# Fitting a nanobody to a bacterial plasmid maintenance system killer

The nanobody covered a largely helical surface of its target, a bacterial plasmid maintenance system killer protein, along with the N-terminus and nearby loops. On this surface, exposed phenylalanines lay among charged side chains of both signs.

Target sequence: MIRTIKHTGLKRLFERDETKGLPADKIKRIKAILFALETATSPEQLNLFPGARVHPLKGDLKGYWSASVSGNWRIIFRYDEGDVYDVDLVDYH

Starting nanobody: QLQLVESGGGLVQAGGSMRLSCAASRNIINFLMGWHRQAPGKQRELVAKIFGSRTDYADSVKGRFTISRDNTKNTVYLQMNSLKVEDTAVYYCAAYDAREIESYWGQGTQVTVSS

Computed backbone of the complex, before any changes:
Amino acid sequence: MIRTIKHTGLKRLFERDETKGLPADKIKRIKAILFALETATSPEQLNLFPGARVHPLKGDLKGYWSASVSGNWRIIFRYDEGDVYDVDLVDYH
Amino acid sequence: QLQLVESGGGLVQAGGSMRLSCAASRNIINFLMGWHRQAPGKQRELVAKIFGSRTDYADSVKGRFTISRDNTKNTVYLQMNSLKVEDTAVYYCAAYDAREIESYWGQGTQVTVSS
Repeated sequence: MIRTIKHTGLKRLFERDETKGLPADKIKRIKAILFALETATSPEQLNLFPGARVHPLKGDLKGYWSASVSGNWRIIFRYDEGDVYDVDLVDYH
Repeated sequence: QLQLVESGGGLVQAGGSMRLSCAASRNIINFLMGWHRQAPGKQRELVAKIFGSRTDYADSVKGRFTISRDNTKNTVYLQMNSLKVEDTAVYYCAAYDAREIESYWGQGTQVTVSS
């Protein structure tokens, strides 16, 4: 279950269904990933989405996971025993 | 389609308790269910959510509000204790179906907390 969302645009989308500050053509996939994070028992479950390439991050982001939205857009999150923290949307341009 | 109907709102004195109900038109076992509220002049905010046995709450209501569900009655509850004037709002029931990526909203029920 998602406990915290870091990205303001994702927080607005999740709480109020507001799309401002998000890639307009990726809203449906972003919503699907957020709902999957709410119900997921492991980060690897997000690999059900084509091209998600779910993997753990290293270095300064140790404990975080990455899931591809599309192109350079990633959802990153910290995962601990069914709970999801610090959900963020990043662009690795 | 899923229809949601809230009930149980009304007027209550500060420090009092109230229980809201959200009746669903069909089985809700696979839905993420939530309560949201919108106070006058404020943006709508998430209050509580439940999926299976997992729950989460806004910091402003932790320890005072409890979300629960009865899947045999297709109903979600919000038990509100130690009510404050700032809890005055329209409360909305919401349902999220991850399989169809759909969200459903009730019409809302007014809660008014008087000092």

Residues are numbered sequentially along each chain, without an antibody numbering scheme. All structures and binding effects here were computed, and none was tested by experiment.

In the starting model, CDR1 touched target F14 and E38, while CDR2 met the N-terminal residues and also reached E38. The framework lay against target E15 and R16, and CDR3 covered the helical stretch from target K28 to F35. Each mutant was made from, and compared with, the incumbent, meaning the best design so far.

## 1. L32K and R54K

Combining L32K in CDR1 with R54K in CDR2 made predicted binding far weaker. Binder L32 had rested against target F14 and E38, while R54 had touched target M1 and G82 and formed a salt bridge with D83. The mutant could not be placed reliably, so its contacts were unknown. Burying a charge beside a phenylalanine may have been costly, but the two substitutions were not separated. The starting design remained the incumbent.

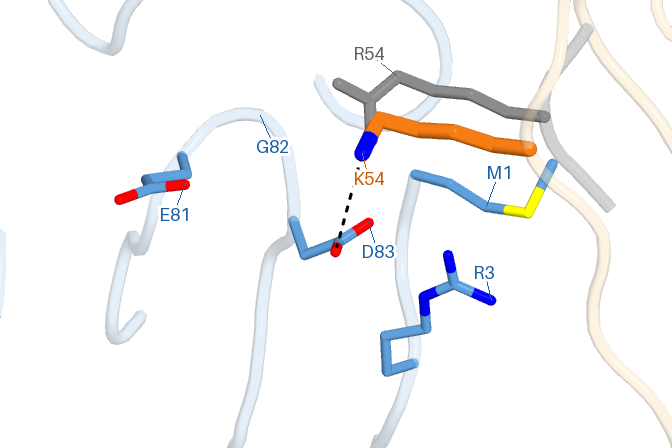
R54K is shown with the old side chain in gray, the new one in orange, and target M1, R3, E81, G82 and D83 in blue. Here and below, any dashes link polar atoms that lie close in one sampled model; the text goes by what most predictions agree on, which may be fewer bonds.

## 2. T55L

The CDR2 substitution T55L left predicted binding about the same. Both residues hydrogen-bonded to target R3 through their backbone, which probably explains why a polar side chain could give way to a hydrophobic one. The incumbent kept T55.

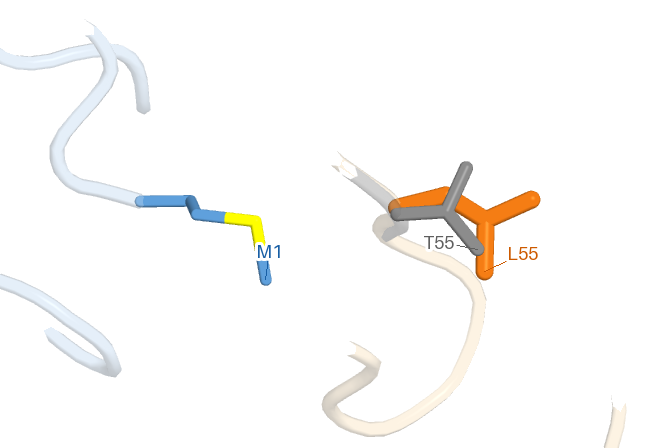
T55L is shown beside target M1.

## 3. Y96R and I101V

With Y96R and I101V in CDR3, predicted binding was stronger. Binder Y96 had packed against target F35, whereas R96 only grazed F14 and F35. The shorter V101 kept contact with target K28 and K31, lost A32, and gained a backbone hydrogen bond to K31. The loop may have settled more comfortably against the helix, though neither substitution could be credited alone. Both were carried forward.

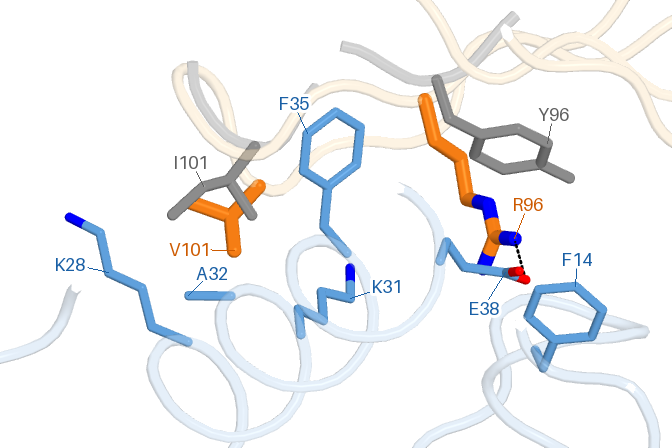
Y96R and I101V are shown with target F14, K28, K31, A32, F35 and E38.

## 4. A98G

A98G, also in CDR3, strengthened predicted binding. Removing the methyl group left this position barely in reach of target F35, while binder L32 gained packing against target F14. Glycine permits backbone shapes that alanine disfavors, so a small adjustment of the loop may have improved the fit elsewhere. This mutant became the incumbent.

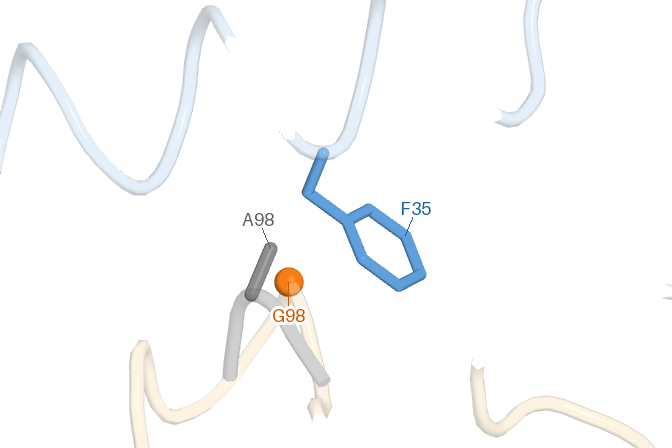
A98G is shown beside target F35.

## 5. L32F and K49R

Predicted binding was far weaker with L32F in CDR1 and K49R in CDR2. Binder L32 had touched target F14, F35 and E38. Binder K49 had packed against target M1, F14 and E38, formed a salt bridge with E38, and hydrogen-bonded to the backbone of I2. No dependable arrangement emerged for the mutant. Both replacements were bulkier, suggesting crowding around F14 and E38, and neither was kept.

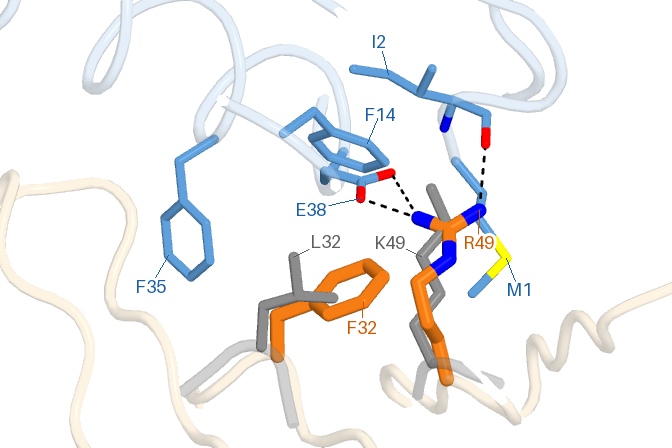
L32F and K49R are shown with target M1, I2, F14, F35 and E38.

## 6. K49Y and D97G

Pairing K49Y with the CDR3 substitution D97G greatly weakened predicted binding. Y49 touched target F14 and hydrogen-bonded to its backbone, but lost the lysine's links to M1, I2 and E38. Framework contacts with target E15 and R16 were also lost, although CDR3 gained some with L13, F14 and K28. Binder position 97 only brushed target F35 before and after, making the missing lysine the likelier cause. The incumbent stood.

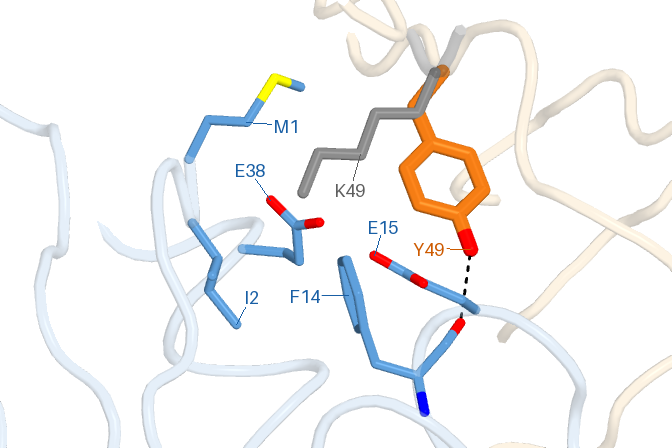
K49Y is shown with target M1, I2, F14, E15 and E38.

## 7. E100G

E100G in CDR3 made little difference to predicted binding. The glutamate had scarcely reached target K28, and glycine had no consistent partner, so there was apparently little to lose. Binder R96 gained packing against target F14, but the substitution was not carried forward.

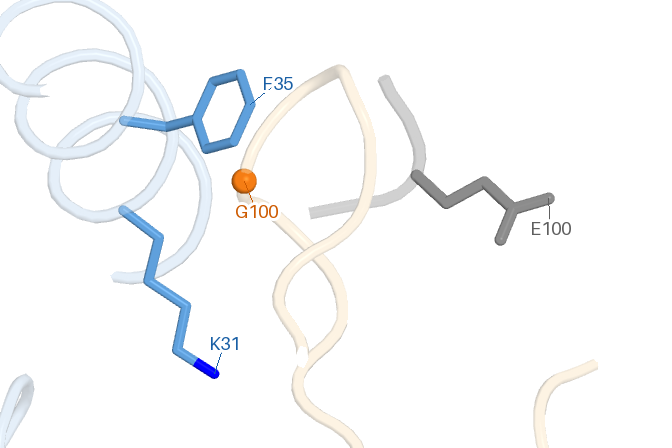
E100G is shown with target K31 and F35, with the old binder laid onto the new pose.

## 8. L32Y and V101D

The mutant carrying L32Y and V101D had far weaker predicted binding. Binder L32 had lain against target F14, F35 and E38, and V101 against target K28 and K31; their replacements could not be located with confidence. Tyrosine may have been too large. Aspartate might seem suited to two lysines, but their long hydrocarbon stems can favor a nonpolar neighbor. Either substitution could have been responsible, and both were dropped.

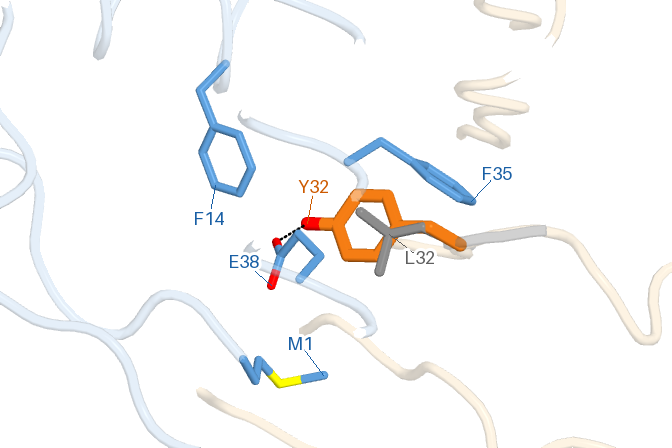
L32Y is shown with target M1, F14, F35 and E38.

## 9. R96Y and V101I

R96Y and V101I restored two starting residues, and predicted binding became far weaker. Y96 hydrogen-bonded to the backbone of target F14 just as R96 had, while I101 added target A32 to its contacts with K28 and K31. Elsewhere, target D17 lost packing with binder W105 but gained a hydrogen bond from S103. These modest changes did not explain so large an effect. The incumbent retained R96 and V101.

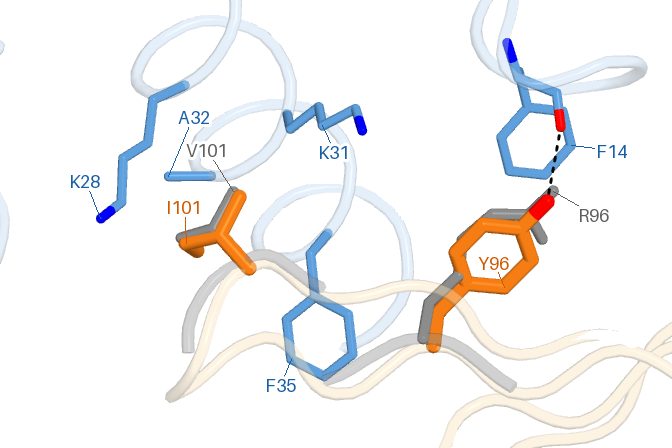
R96Y and V101I are shown with target F14, K28, K31, A32 and F35.

## 10. V101F and S103Y

Placing two aromatic residues in CDR3, through V101F and S103Y, gave stronger predicted binding. F101 gave up target K28 but spread across K31, A32, F35 and F49. Where S103 had only skimmed target D17 and K31, Y103 packed against both and against L13. Binder E100 also gained a salt bridge with target K28, while L32 lost contact with target F35. The rings probably covered nonpolar surface beyond the reach of the smaller residues. They entered the incumbent together, their separate contributions unknown.

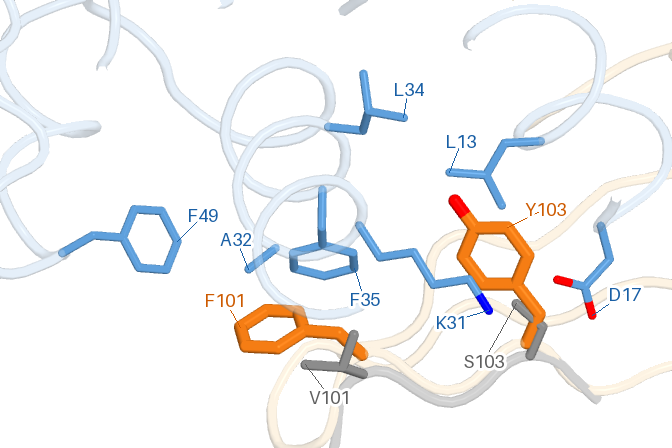
V101F and S103Y are shown with target L13, D17, K31, A32, L34, F35 and F49.

## 11. F101V and Y103T

F101V with Y103T weakened predicted binding. V101 returned to target K28 and made a backbone hydrogen bond to K31, abandoning A32, F35 and F49. T103 barely reached target D17 and K31, and binder R54 lost its hold on target T39 and A40. The result supported the idea that this patch suited large side chains, and the incumbent kept both rings.

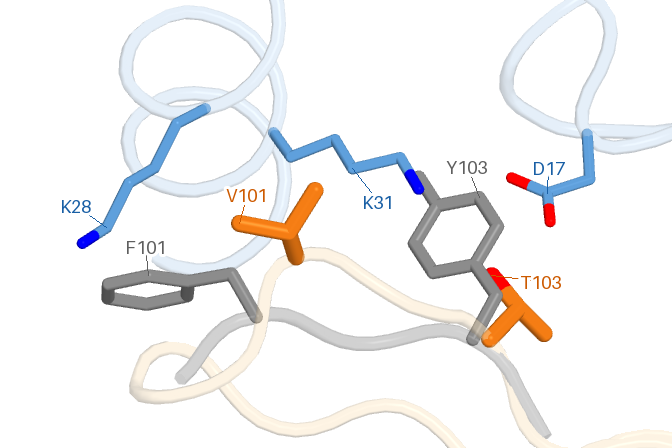
F101V and Y103T are shown with target D17, K28 and K31, with the old binder laid onto the new pose.

## 12. R54Y and Y103D

After R54Y and Y103D, predicted binding was far weaker. In the incumbent, R54 had touched target M1 and T39 and hydrogen-bonded to the backbones of E38, T39 and A40, a network tyrosine could hardly reproduce. Y103D removed a ring from target L13 and K31 and may have brought a like charge near D17. With no trustworthy placement for the mutant, both explanations stayed tentative. The incumbent was unchanged.

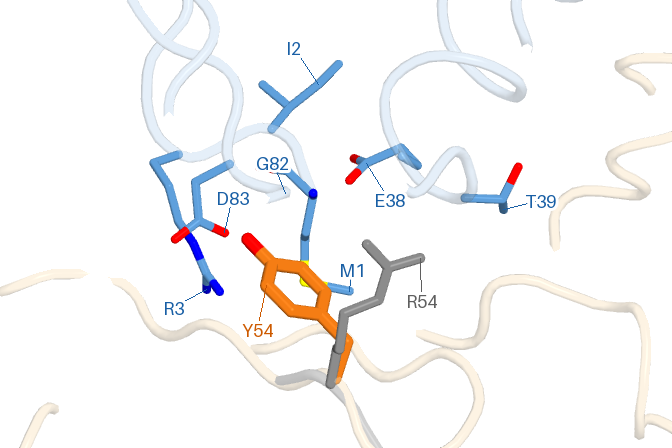
R54Y is shown near target M1, R3, E38, T39 and D83, with the mutant laid onto the earlier design's pose.

## 13. L32F

L32F on its own made predicted binding far weaker. Leucine had contacted target F14 and E38, whereas phenylalanine lost F14 and lay against M1, E38 and T39. Binder K49 also lost its packing against target F14 and E38, suggesting that the ring disturbed its neighbor. This made position 32 a plausible contributor to the earlier losses in which it had changed. L32 stayed.

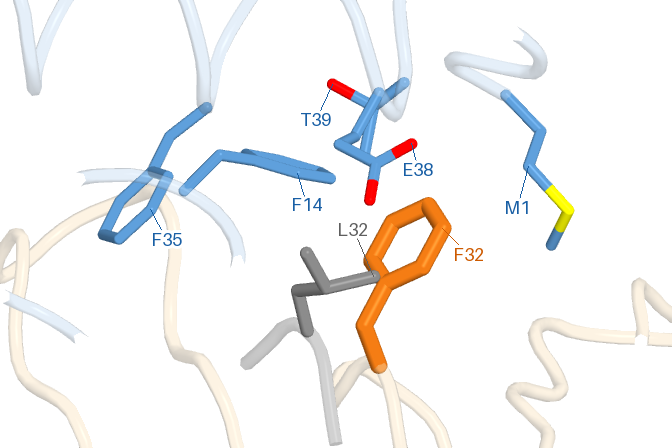
L32F is shown with target M1, F14, F35, E38 and T39.

## 14. E102R

Reversing a CDR3 charge with E102R left predicted binding essentially unchanged. Neither side chain made lasting contact with the target, which probably accounted for the tolerance. The salt bridge between binder E100 and target K28 disappeared at no evident cost. The substitution was not adopted.

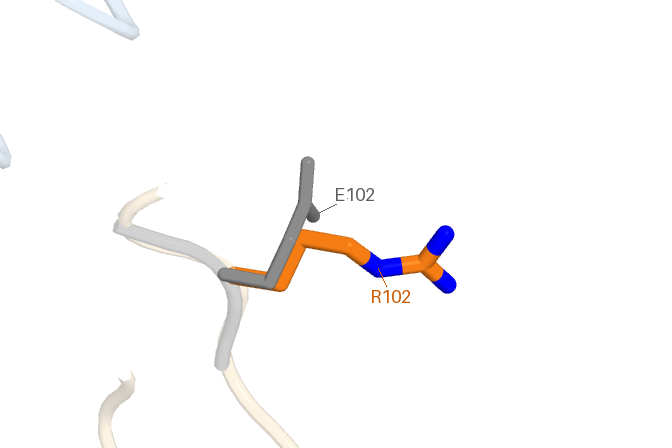
E102R is shown with no target residue close enough to be drawn.

## 15. F31L and E100G

Predicted binding held roughly steady with F31L in CDR1 and E100G in CDR3. Binder position 31 had no stable target partner as either residue. G100 lost the salt bridge and only grazed target K28, again suggesting that this charge pair contributed little, as is common when water competes for both partners. The incumbent remained in place.

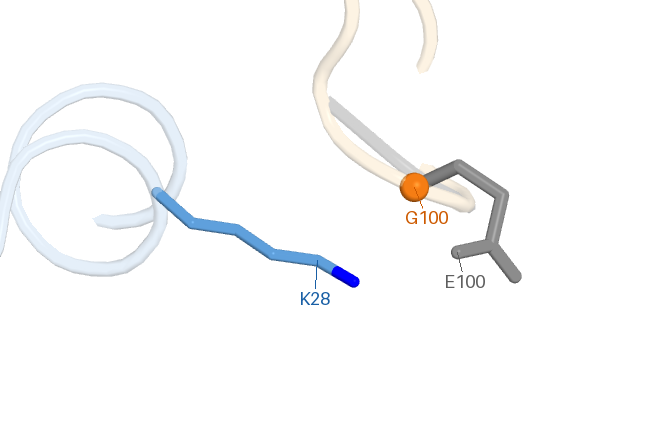
E100G is shown beside target K28.

## 16. D97L

The CDR3 substitution D97L led to weaker predicted binding. Both residues made only marginal contact with target F35, but binder F101 lost target K31 and F35 and met K28 instead. The E100 salt bridge also vanished, while binder L32 regained target F35. Leucine may have reshaped the loop and so displaced F101. D97 was retained.

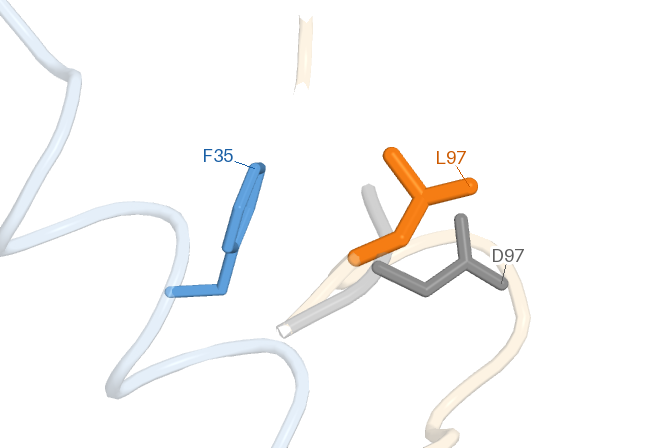
D97L is shown beside target F35.

## The final design and what the target favors

The best design was mutant 10, carrying Y96R, A98G, I101F and S103Y relative to the start. Its predicted binding was far stronger than the starting nanobody's, and its interface was modelled with confidence.

Final sequence: QLQLVESGGGLVQAGGSMRLSCAASRNIINFLMGWHRQAPGKQRELVAKIFGSRTDYADSVKGRFTISRDNTKNTVYLQMNSLKVEDTAVYYCAARDGREFEYYWGQGTQVTVSS

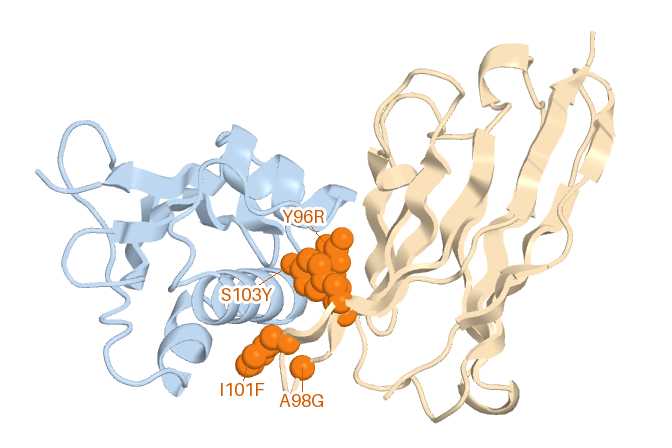
The final complex is shown with the target in pale blue, the binder in pale orange, and side chains that differ from the start as orange spheres.

The predictions favored a close fit around target F14 and E38, with a medium-sized aliphatic residue, leucine, at binder position 32 and a lysine at 49 to pair with E38. The best model also kept binder R54 bonding to the target backbone, D56 pairing with target R3, and the framework against target E15 to D17.

In CDR3, the predictions favored aromatic rings together at 101 and 103, covering the target from L13 and K31 across to F35 and F49. They also favored glycine at 98 and arginine at 96, although the arginine was only tested alongside a change at 101. Binder positions 31, 55, 100 and 102 tolerated the substitutions tried.

The clearest things to avoid were a ring at binder position 32 and leucine at 97. Paired substitutions also argued, less directly, against a charge at 32, replacing K49 or R54, and small or acidic residues at 101 and 103.